The target is a bacterial four helix bundle protein.

Target sequence: MKLEELKVYQISMDLADEVHDLVTQWDHFYKYSTAQQLLDAADSISANISEGFGRFHFKDHKNFLYFSRGSLFETKTWLTKAYRRNLITEEKFNELIEKYNSLGIKLNNYINSIGPKNS

Starting minibinder sequence: NEEEDEPFTPEQLAKFEKLAQEMLLIKQEVIIVVVNSDGDEESKKEIRKLLKKLKKAMKKARRELKGVKNKKFRTLMENFKEFVALLEELLAQ

The predicted pose of the binder on its target:
Amino acid sequence: MKLEELKVYQISMDLADEVHDLVTQWDHFYKYSTAQQLLDAADSISANISEGFGRFHFKDHKNFLYFSRGSLFETKTWLTKAYRRNLITEEKFNELIEKYNSLGIKLNNYINSIGPKNS
Amino acid sequence: NEEEDEPFTPEQLAKFEKLAQEMLLIKQEVIIVVVNSDGDEESKKEIRKLLKKLKKAMKKARRELKGVKNKKFRTLMENFKEFVALLEELLAQ
């Protein structure tokens, strides 16, 4: 499948799997609160990349990539909340934040490849 | 006349959907190469090959839907023309 060949999609899927494996270890209370919000945000990154990839119109494509970027920032926010709530170690938090920052660079490059930047 | 907008006949709609899908598949292949690469010459060579393929698909679309006055067709062709221009600019770097 052509979508599966896109590195930014692959990375977003792999990171969401890392988040999934992380939150499944959490106490039941956090599974229906912090874990759900974090996983929903992380899953939305790849979901929006996928939605945009299937669009004929480049404006629609780019808009979904903007939504993906928004979900990336939301994921980093929920990772920070999880860290502040002692749900992940400092080491794991720094590792994931670095990985999502790297993904953000790739996502911005992808957005720019679709057309000129809006000022 | 770019402001004219007539509905597709069923035959025109079928042609449009098939041609648009062909162009979408080439767009997706180009995007994969562009996004996955570091601007290396091998990637640029592949982009040039795909760009030629895309231009052929666009020429086919203009031929098979010649004279069609439909906003969706016009918008599609304008969008892909802009994408081609972006790719040519990228290749010139």
């Amino acid at each position: 499948m052509k979508l599966e060949e896109l590195k930014v999609y692959q990375i977003s899927m792999d990171l969401a799997d890392e988040v999934h494996d992380l939150v499944t270890q959490w106490d039941h209370f956090y599974k229906y609160s912090t874990a759900q919000q974090l996983l929903d945000a992380a899953d939305s990154i790849s979901a929006n990349i996928s939605e945009g990839f299937g669009r004929f119109h480049f404006k629609d494509h780019k808009n979904f990539l903007y939504f993906s970027r928004g979900s990336l920032f939301e994921t980093k926010t929920w990772l920070t909340k999880a860290y502040r709530r002692n749900l992940i170690t400092e080491e794991k938090f720094n590792e994931l934040i670095e990985k999502y920052n790297s993904l953000g660079i790739k996502l911005n490059n992808y957005i720019n490849s679709i057309g000129p930047k809006n000022s | 006349n770019e402001e004219e907008d007539e509905p597709f006949t069923p035959e025109q709609l079928a042609k449009f959907e098939k041609l648009a899908q062909e162009m979408l598949l080439i767009k997706q292949e180009v995007i994969i190469v562009v996004v996955n690469s570091d601007g290396d010459e091998e990637s640029k060579k592949e982009i040039r090959k795909l760009l030629k393929k895309l231009k052929k698909a666009m020429k086919k679309a203009r031929r098979e839907l010649k004279g069609v006055k439909n906003k969706k067709f016009r918008t599609l062709m304008e969008n892909f023309k802009e994408f081609v221009a972006l790719l040519e600019e990228l290749l010139a770097q």

All structures and outcomes here are computed predictions, and none has been tested by experiment.

The starting sequence is the first working design. What happens to it with the swap L86F, where the binder's helix 3 residue Leu86 rests against target Ser113, Ile114 and Gly115?

Predicted affinity is lower, and Leu86 stays. The variant has no reliable placement on the target, so it is only a guess that the larger ring is hard to accommodate in this design.

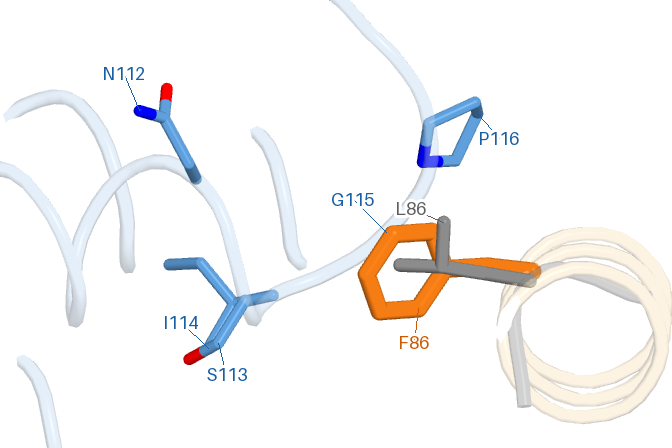
L86F is shown with target Asn112 to Pro116, with the old side chain gray, the new one orange and target residues blue. Here and below, any dashes link polar atoms that lie close in one sampled model; the description keeps to bonds found in a majority of the models.

In binder helix 1, Lys27 hydrogen-bonds to target His61 and the Arg55 backbone, and touches target Phe58. What does K27I do?

Predicted affinity is essentially unchanged, and the swap is not kept. Ile27 makes no lasting target contact, and binder Asn79 stops touching target Phe58. The lysine's contacts therefore seem to bring little net benefit.

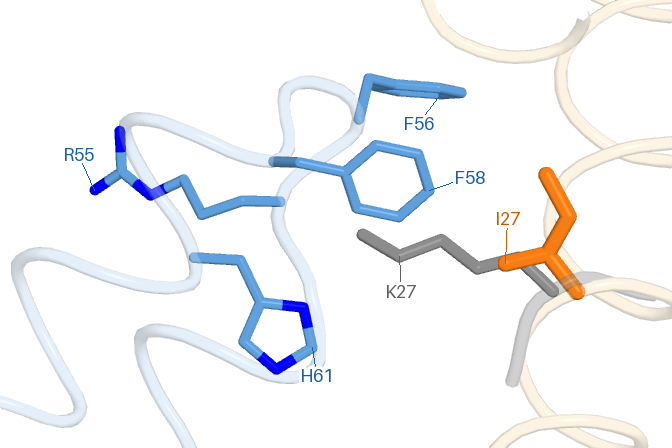
K27I appears with target Arg55, Phe56, Phe58 and His61.

How does L24K fare, given that Leu24 in binder helix 1 lies against target Phe56?

It is predicted to diminish binding sharply, so Leu24 remains. No dependable bound arrangement emerges. A charged side chain is probably a poor substitute for leucine as cover for an aromatic ring.

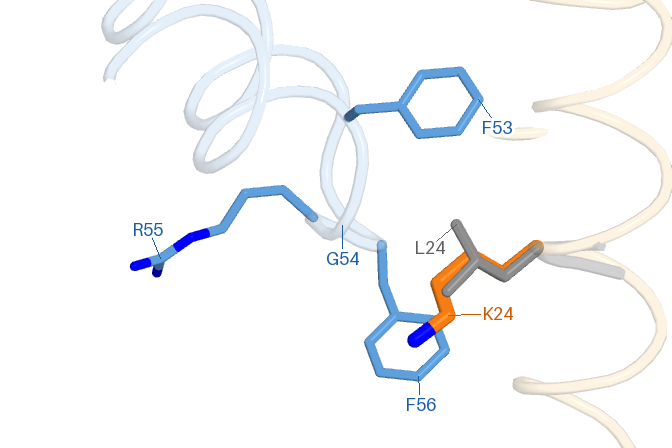
L24K is laid onto the earlier design's pose beside target Phe53 to Phe56.

Ile31, also in binder helix 1, nestles against target Tyr110 and Ile114. What follows from I31T?

The variant has lower predicted affinity and is set aside. Its position on the target is uncertain, but threonine likely suits these hydrophobic neighbors less well because it brings a hydroxyl group among them.

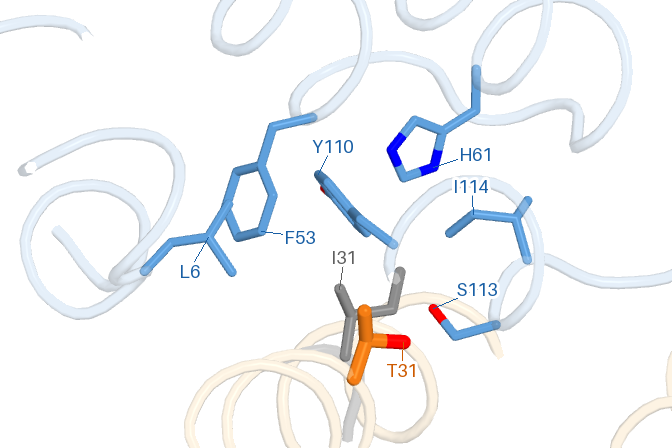
I31T is drawn with target residues including His61, Tyr110 and Ile114.

What if F83V replaces the ring in binder helix 3 that meets target Phe58?

This swap is predicted to diminish binding, and Phe83 is retained. The new contacts cannot be read with confidence. Valine may be too short to reproduce the packing between the two rings.

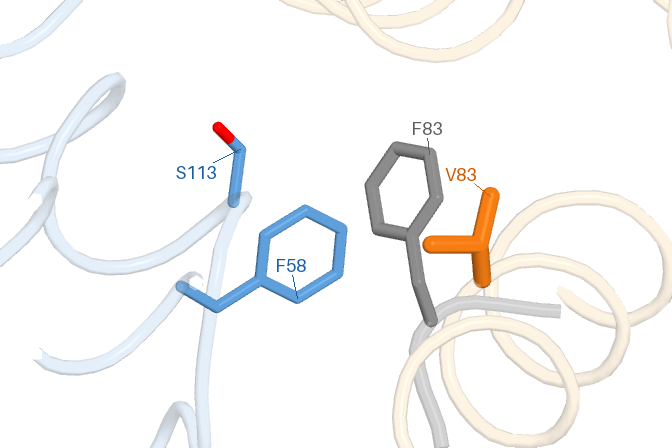
F83V is shown beside target Phe58 and Ser113.

Binder Leu24 covers target Phe56 with an aliphatic side chain. How does a ring compare, in L24H?

Predicted affinity is far lower, so leucine stays. The variant finds no convincing fit. Taken with L24K, this suggests that the site needs hydrophobic packing, which a polar ring supplies poorly.

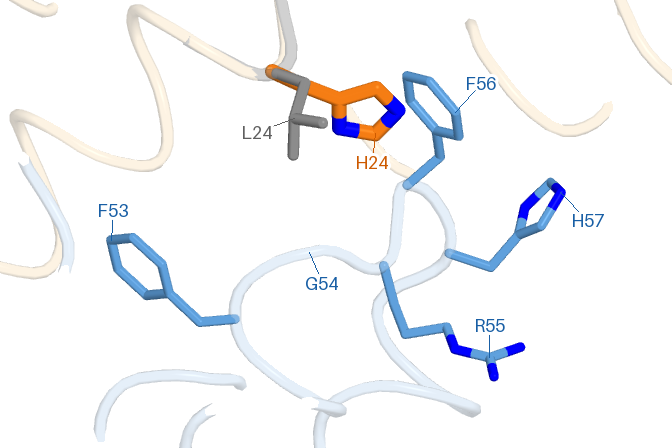
L24H is overlaid on the earlier design's pose with target Phe53 to His57.

What is the effect of I31R, at the binder isoleucine that contacts target Tyr110 and Ile114?

A large drop in predicted affinity rules the variant out. There is no trustworthy complex to inspect, though arginine is plausibly both too long and too highly charged for this largely nonpolar site.

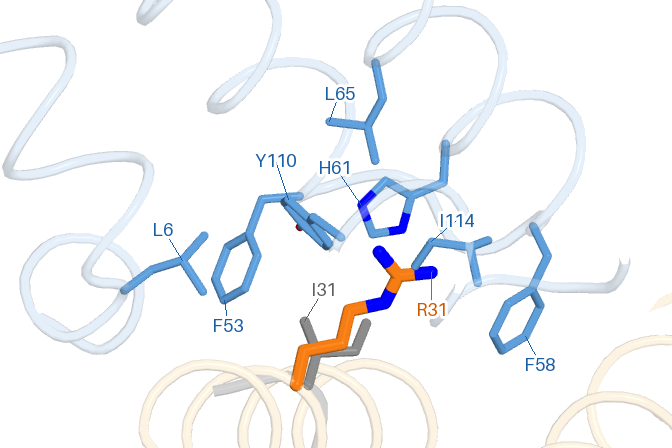
I31R is placed on the earlier design's pose among target residues including Phe53, Tyr110 and Ile114.

Gln28 in binder helix 1 lies against target Phe53 and hydrogen-bonds to its backbone. What comes of Q28T?

The swap is predicted to diminish binding greatly and is dropped. How the variant would sit is unclear. The shorter threonine probably cannot reach the backbone group that glutamine engages.

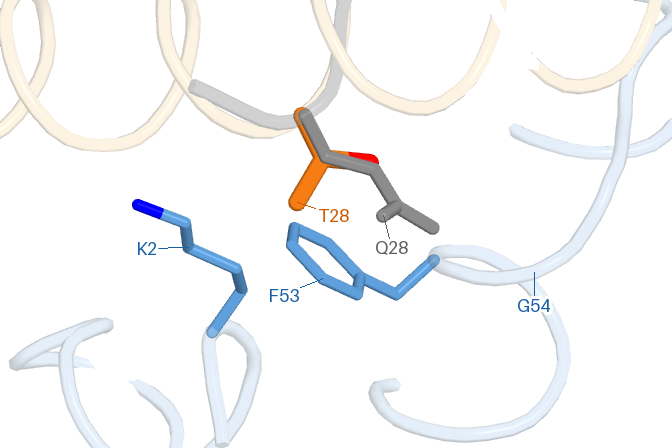
Q28T is superimposed on the earlier design's pose near target Lys2, Phe53 and Gly54.

And Q28Y, which puts an aromatic side chain where binder Gln28 touches target Phe53 and bonds to its backbone?

Predicted affinity is again much lower, and Gln28 is kept. No reliable binding mode is found. Tyrosine can form hydrogen bonds, but its rigid ring likely holds the hydroxyl away from where the amide sat.

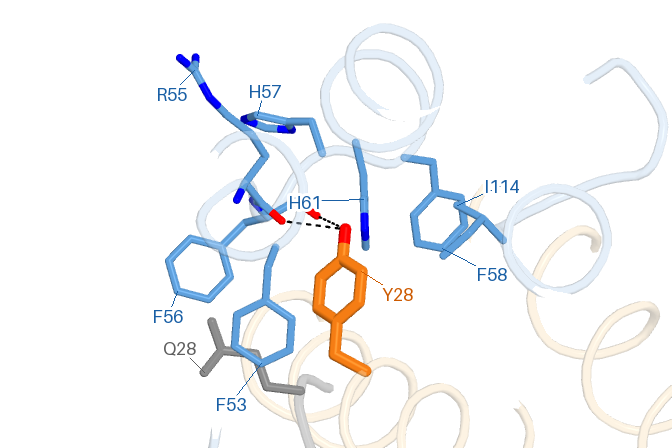
Q28Y appears with target residues including Phe53, Phe56 and His61.

Asn36 in binder helix 1 hydrogen-bonds to the backbone of target Glu5 and Lys7, and leans on that lysine. How does N36E change things?

It is predicted to diminish binding, so Asn36 stays. The modelled complex is too uncertain to give new contacts. Glutamate lacks the amide's hydrogen-bond donor, and its charge may be unwelcome near target Glu5.

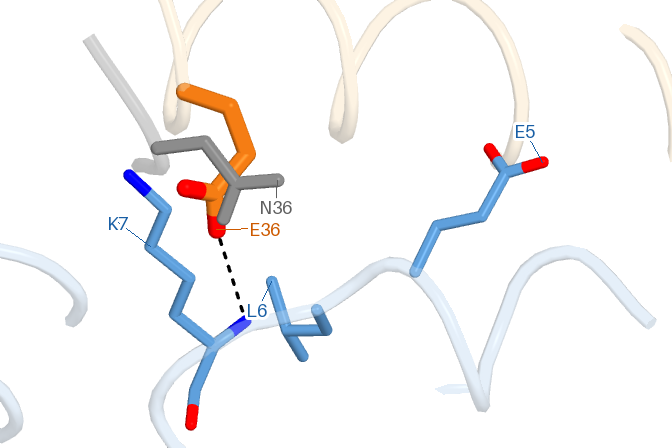
N36E is shown with target Glu5, Leu6 and Lys7.

Leu87 in binder helix 3 has no consistent contact with the target. What does L87Q do?

This swap is predicted to boost binding, and it enters the working design. Gln87 hydrogen-bonds to the backbone of target Ser113, probably giving helix 3 an extra anchor.

Other contacts shift too. Binder Lys27 gains a bond to the target Phe56 backbone while losing target Phe58 and His61. Binder Asn79 trades its packing against target Phe58 for bonds to the backbone of target Phe56 and Phe58.

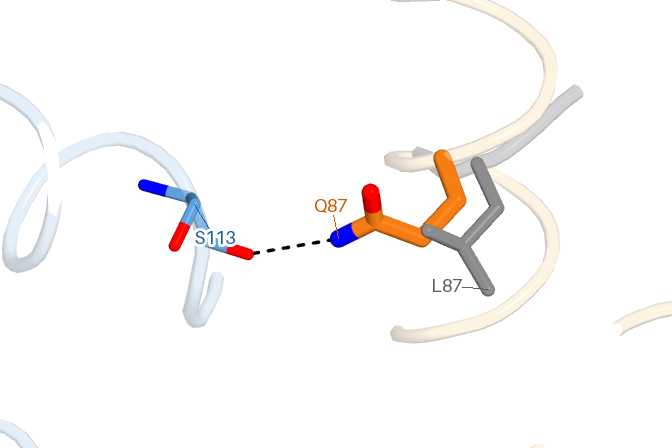
L87Q is drawn next to target Ser113.

In binder helix 3, Asn79 now bonds to the backbone of target Phe56 and Phe58 and touches target His57. What about N79S?

Predicted affinity stays about level, and Asn79 is retained. Ser79 loses the bond to target Phe58 but keeps the Phe56 bond and the His57 contact, which appear to be enough.

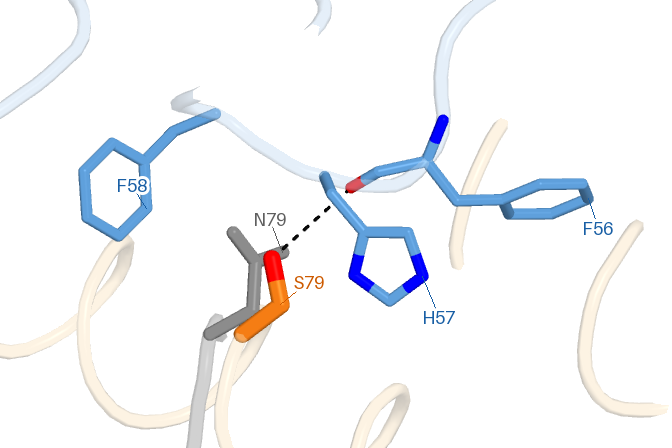
N79S appears alongside target Phe56, His57 and Phe58.

How does the working design respond to I31E, which puts an acid where binder Ile31 meets target Tyr110 and Ile114?

Predicted affinity is lower, and the swap is discarded. Glu31 still touches both residues and adds a hydrogen bond to target Tyr110. Binder Lys27 and Asn79 lose their bonds to the target's Phe56–Phe58 backbone and bond to target His61 and His57, respectively. Partly burying a charge likely costs more than the new bonds return.

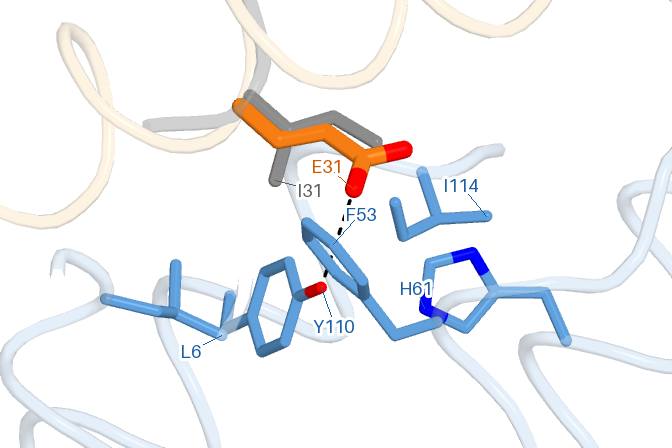
I31E is shown among target Leu6, Phe53, His61, Tyr110 and Ile114.

Leu90 in binder helix 3 only grazes target Ser113. What results from L90Y?

The variant is lower in predicted affinity, so Leu90 remains. Despite its size, Tyr90 makes no sustained contact with the target. Losing so faint a contact does not readily explain the decline.

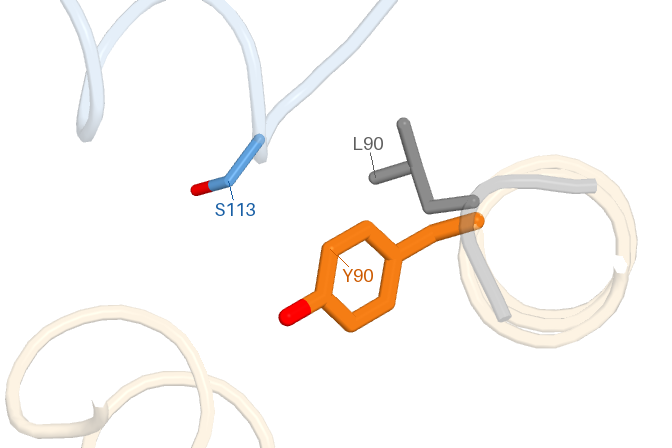
L90Y is pictured with target Ser113.

Binder Gln28 still packs against target Phe53 and bonds to its backbone. How does the nonpolar swap Q28L fare?

It is predicted to diminish binding severely and is not adopted. The variant cannot be placed with any certainty. Since threonine, tyrosine and leucine all do badly, glutamine's combination of reach and amide hydrogen bonding is probably what matters.

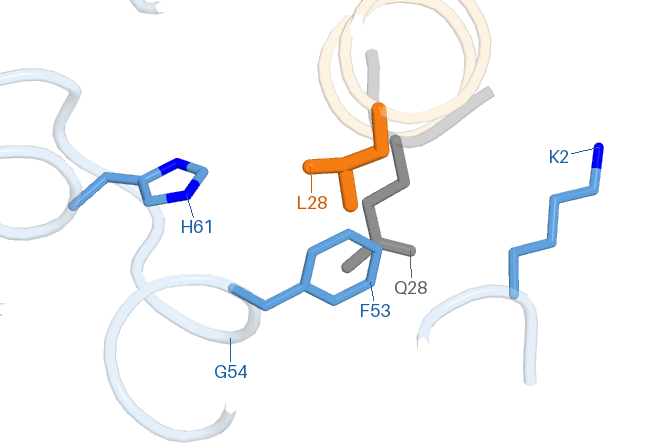
Q28L is drawn with target Lys2, Phe53, Gly54 and His61.

What happens when Q87K replaces the binder glutamine that bonds to the backbone of target Ser113?

Predicted affinity falls steeply, and Gln87 stays. No well-defined complex results. With leucine also behind glutamine here, the position seems to favor a neutral amide over either a nonpolar group or a positive charge.

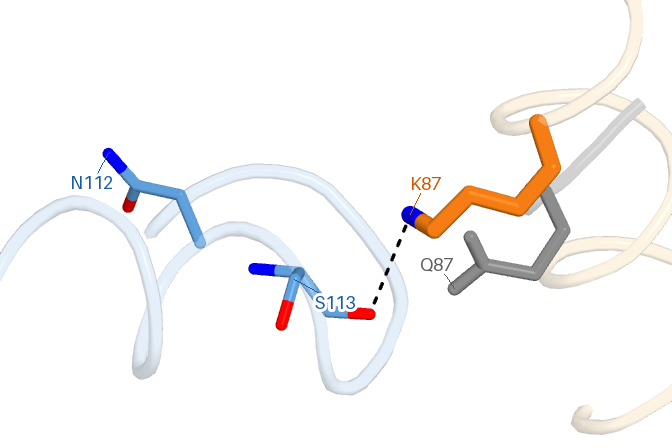
Q87K appears beside target Asn112 and Ser113.

With Gln87 beside it, binder Leu86 still rests on target Ser113, Ile114 and Gly115. What does L86F do in this setting?

Here it is predicted to boost binding, and it joins the working design. Phe86 keeps those contacts and extends to target Pro116, although binder Lys27 loses its bond to target Phe56 and binder Val35 leaves target Val8.

The two L86F variants differ only at binder position 87. The Gln87 hydrogen bond may hold helix 3 where the larger ring can lie along the target loop.

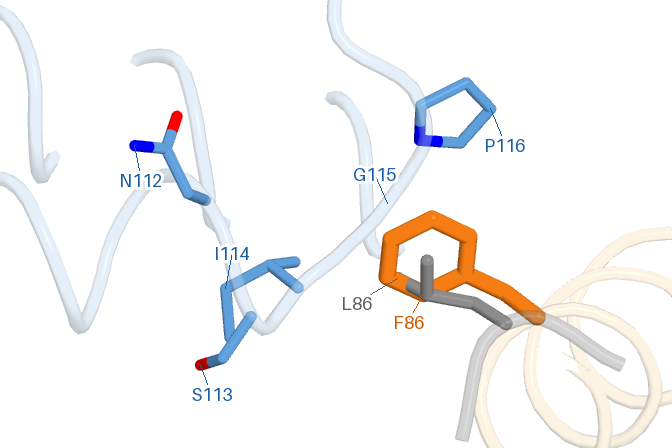
L86F is shown against target Asn112, Ser113, Ile114, Gly115 and Pro116.

I31V removes one carbon from the binder side chain that touches target Tyr110 and Ile114. How does it compare?

Predicted affinity is higher, and the swap is carried forward. Val31 keeps both contacts and also meets target His61. Unlike threonine, arginine and glutamate, valine is wholly nonpolar, and its smaller size relative to isoleucine may let the surfaces settle closer.

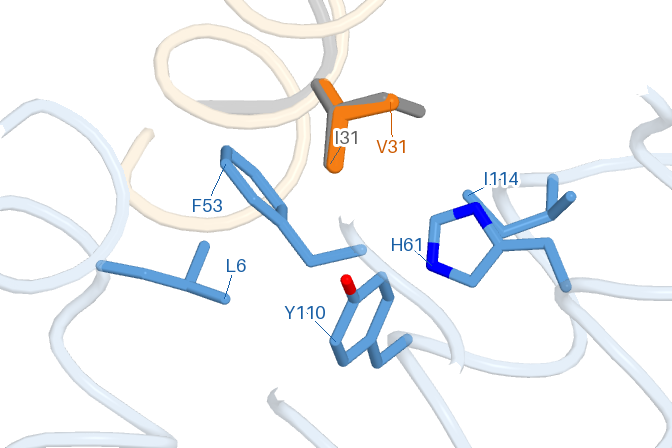
I31V appears with target Leu6, Phe53, His61, Tyr110 and Ile114.

Leu76 in binder helix 3 presses against target Phe56 and His57. What is the effect of L76N?

The swap is predicted to diminish binding strongly, so Leu76 is kept. Asn76 only brushes those residues. The polar side chain likely gives up hydrophobic cover of target Phe56, and it may also make the helix less stable.

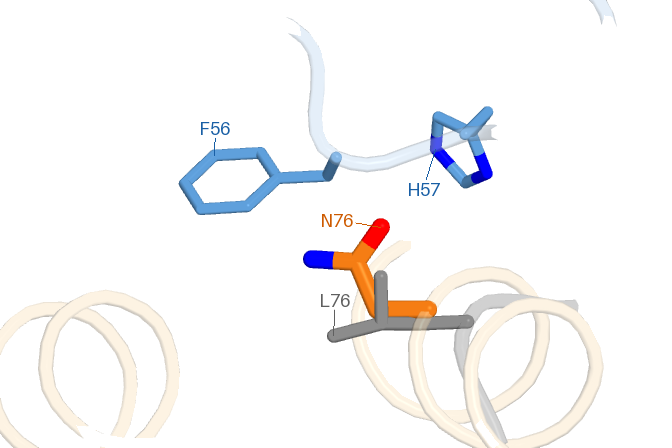
L76N is drawn with target Phe56 and His57.

The best design overall is I31V/L86F/L87Q, with a confidently modelled interface and far higher predicted affinity than the start.

Final sequence: NEEEDEPFTPEQLAKFEKLAQEMLLIKQEVVIVVVNSDGDEESKKEIRKLLKKLKKAMKKARRELKGVKNKKFRTLMENFKEFVAFQEELLAQ

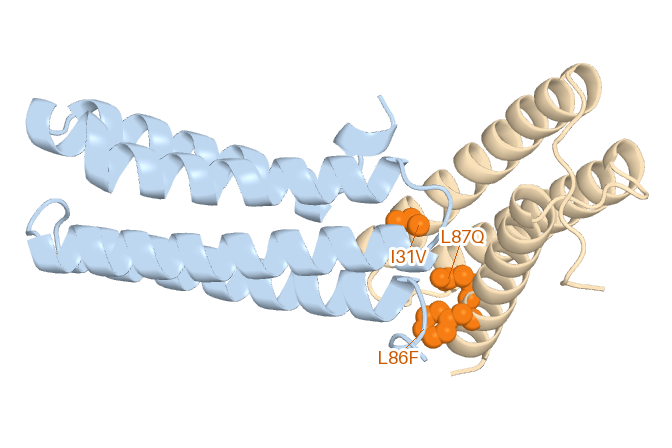
The whole final complex is shown with the target pale blue, the binder pale orange and the side chains of I31V/L86F/L87Q as orange spheres.

Against this target, the predictions favor hydrophobic cover for the loop aromatics: binder Leu24 and Leu76 on target Phe56, and binder Phe83 on target Phe58. They prefer a small nonpolar valine at binder position 31, facing target Tyr110 and Ile114. They also favor neutral amides that reach the target backbone, with binder Gln28 bonding to target Phe53, binder Asn36 to target Glu5 and Lys7, and binder Gln87 to target Ser113. Phenylalanine at binder position 86 is favored with Gln87 beside it, but not with Leu87.

Binder positions 27 and 79 tolerate the swaps tried, so not every modelled hydrogen bond is essential. The predictions argue against polar or charged side chains at binder positions 24, 31 and 76, a small replacement for Phe83, tyrosine at 90, and giving up the amides at 28, 36 and 87.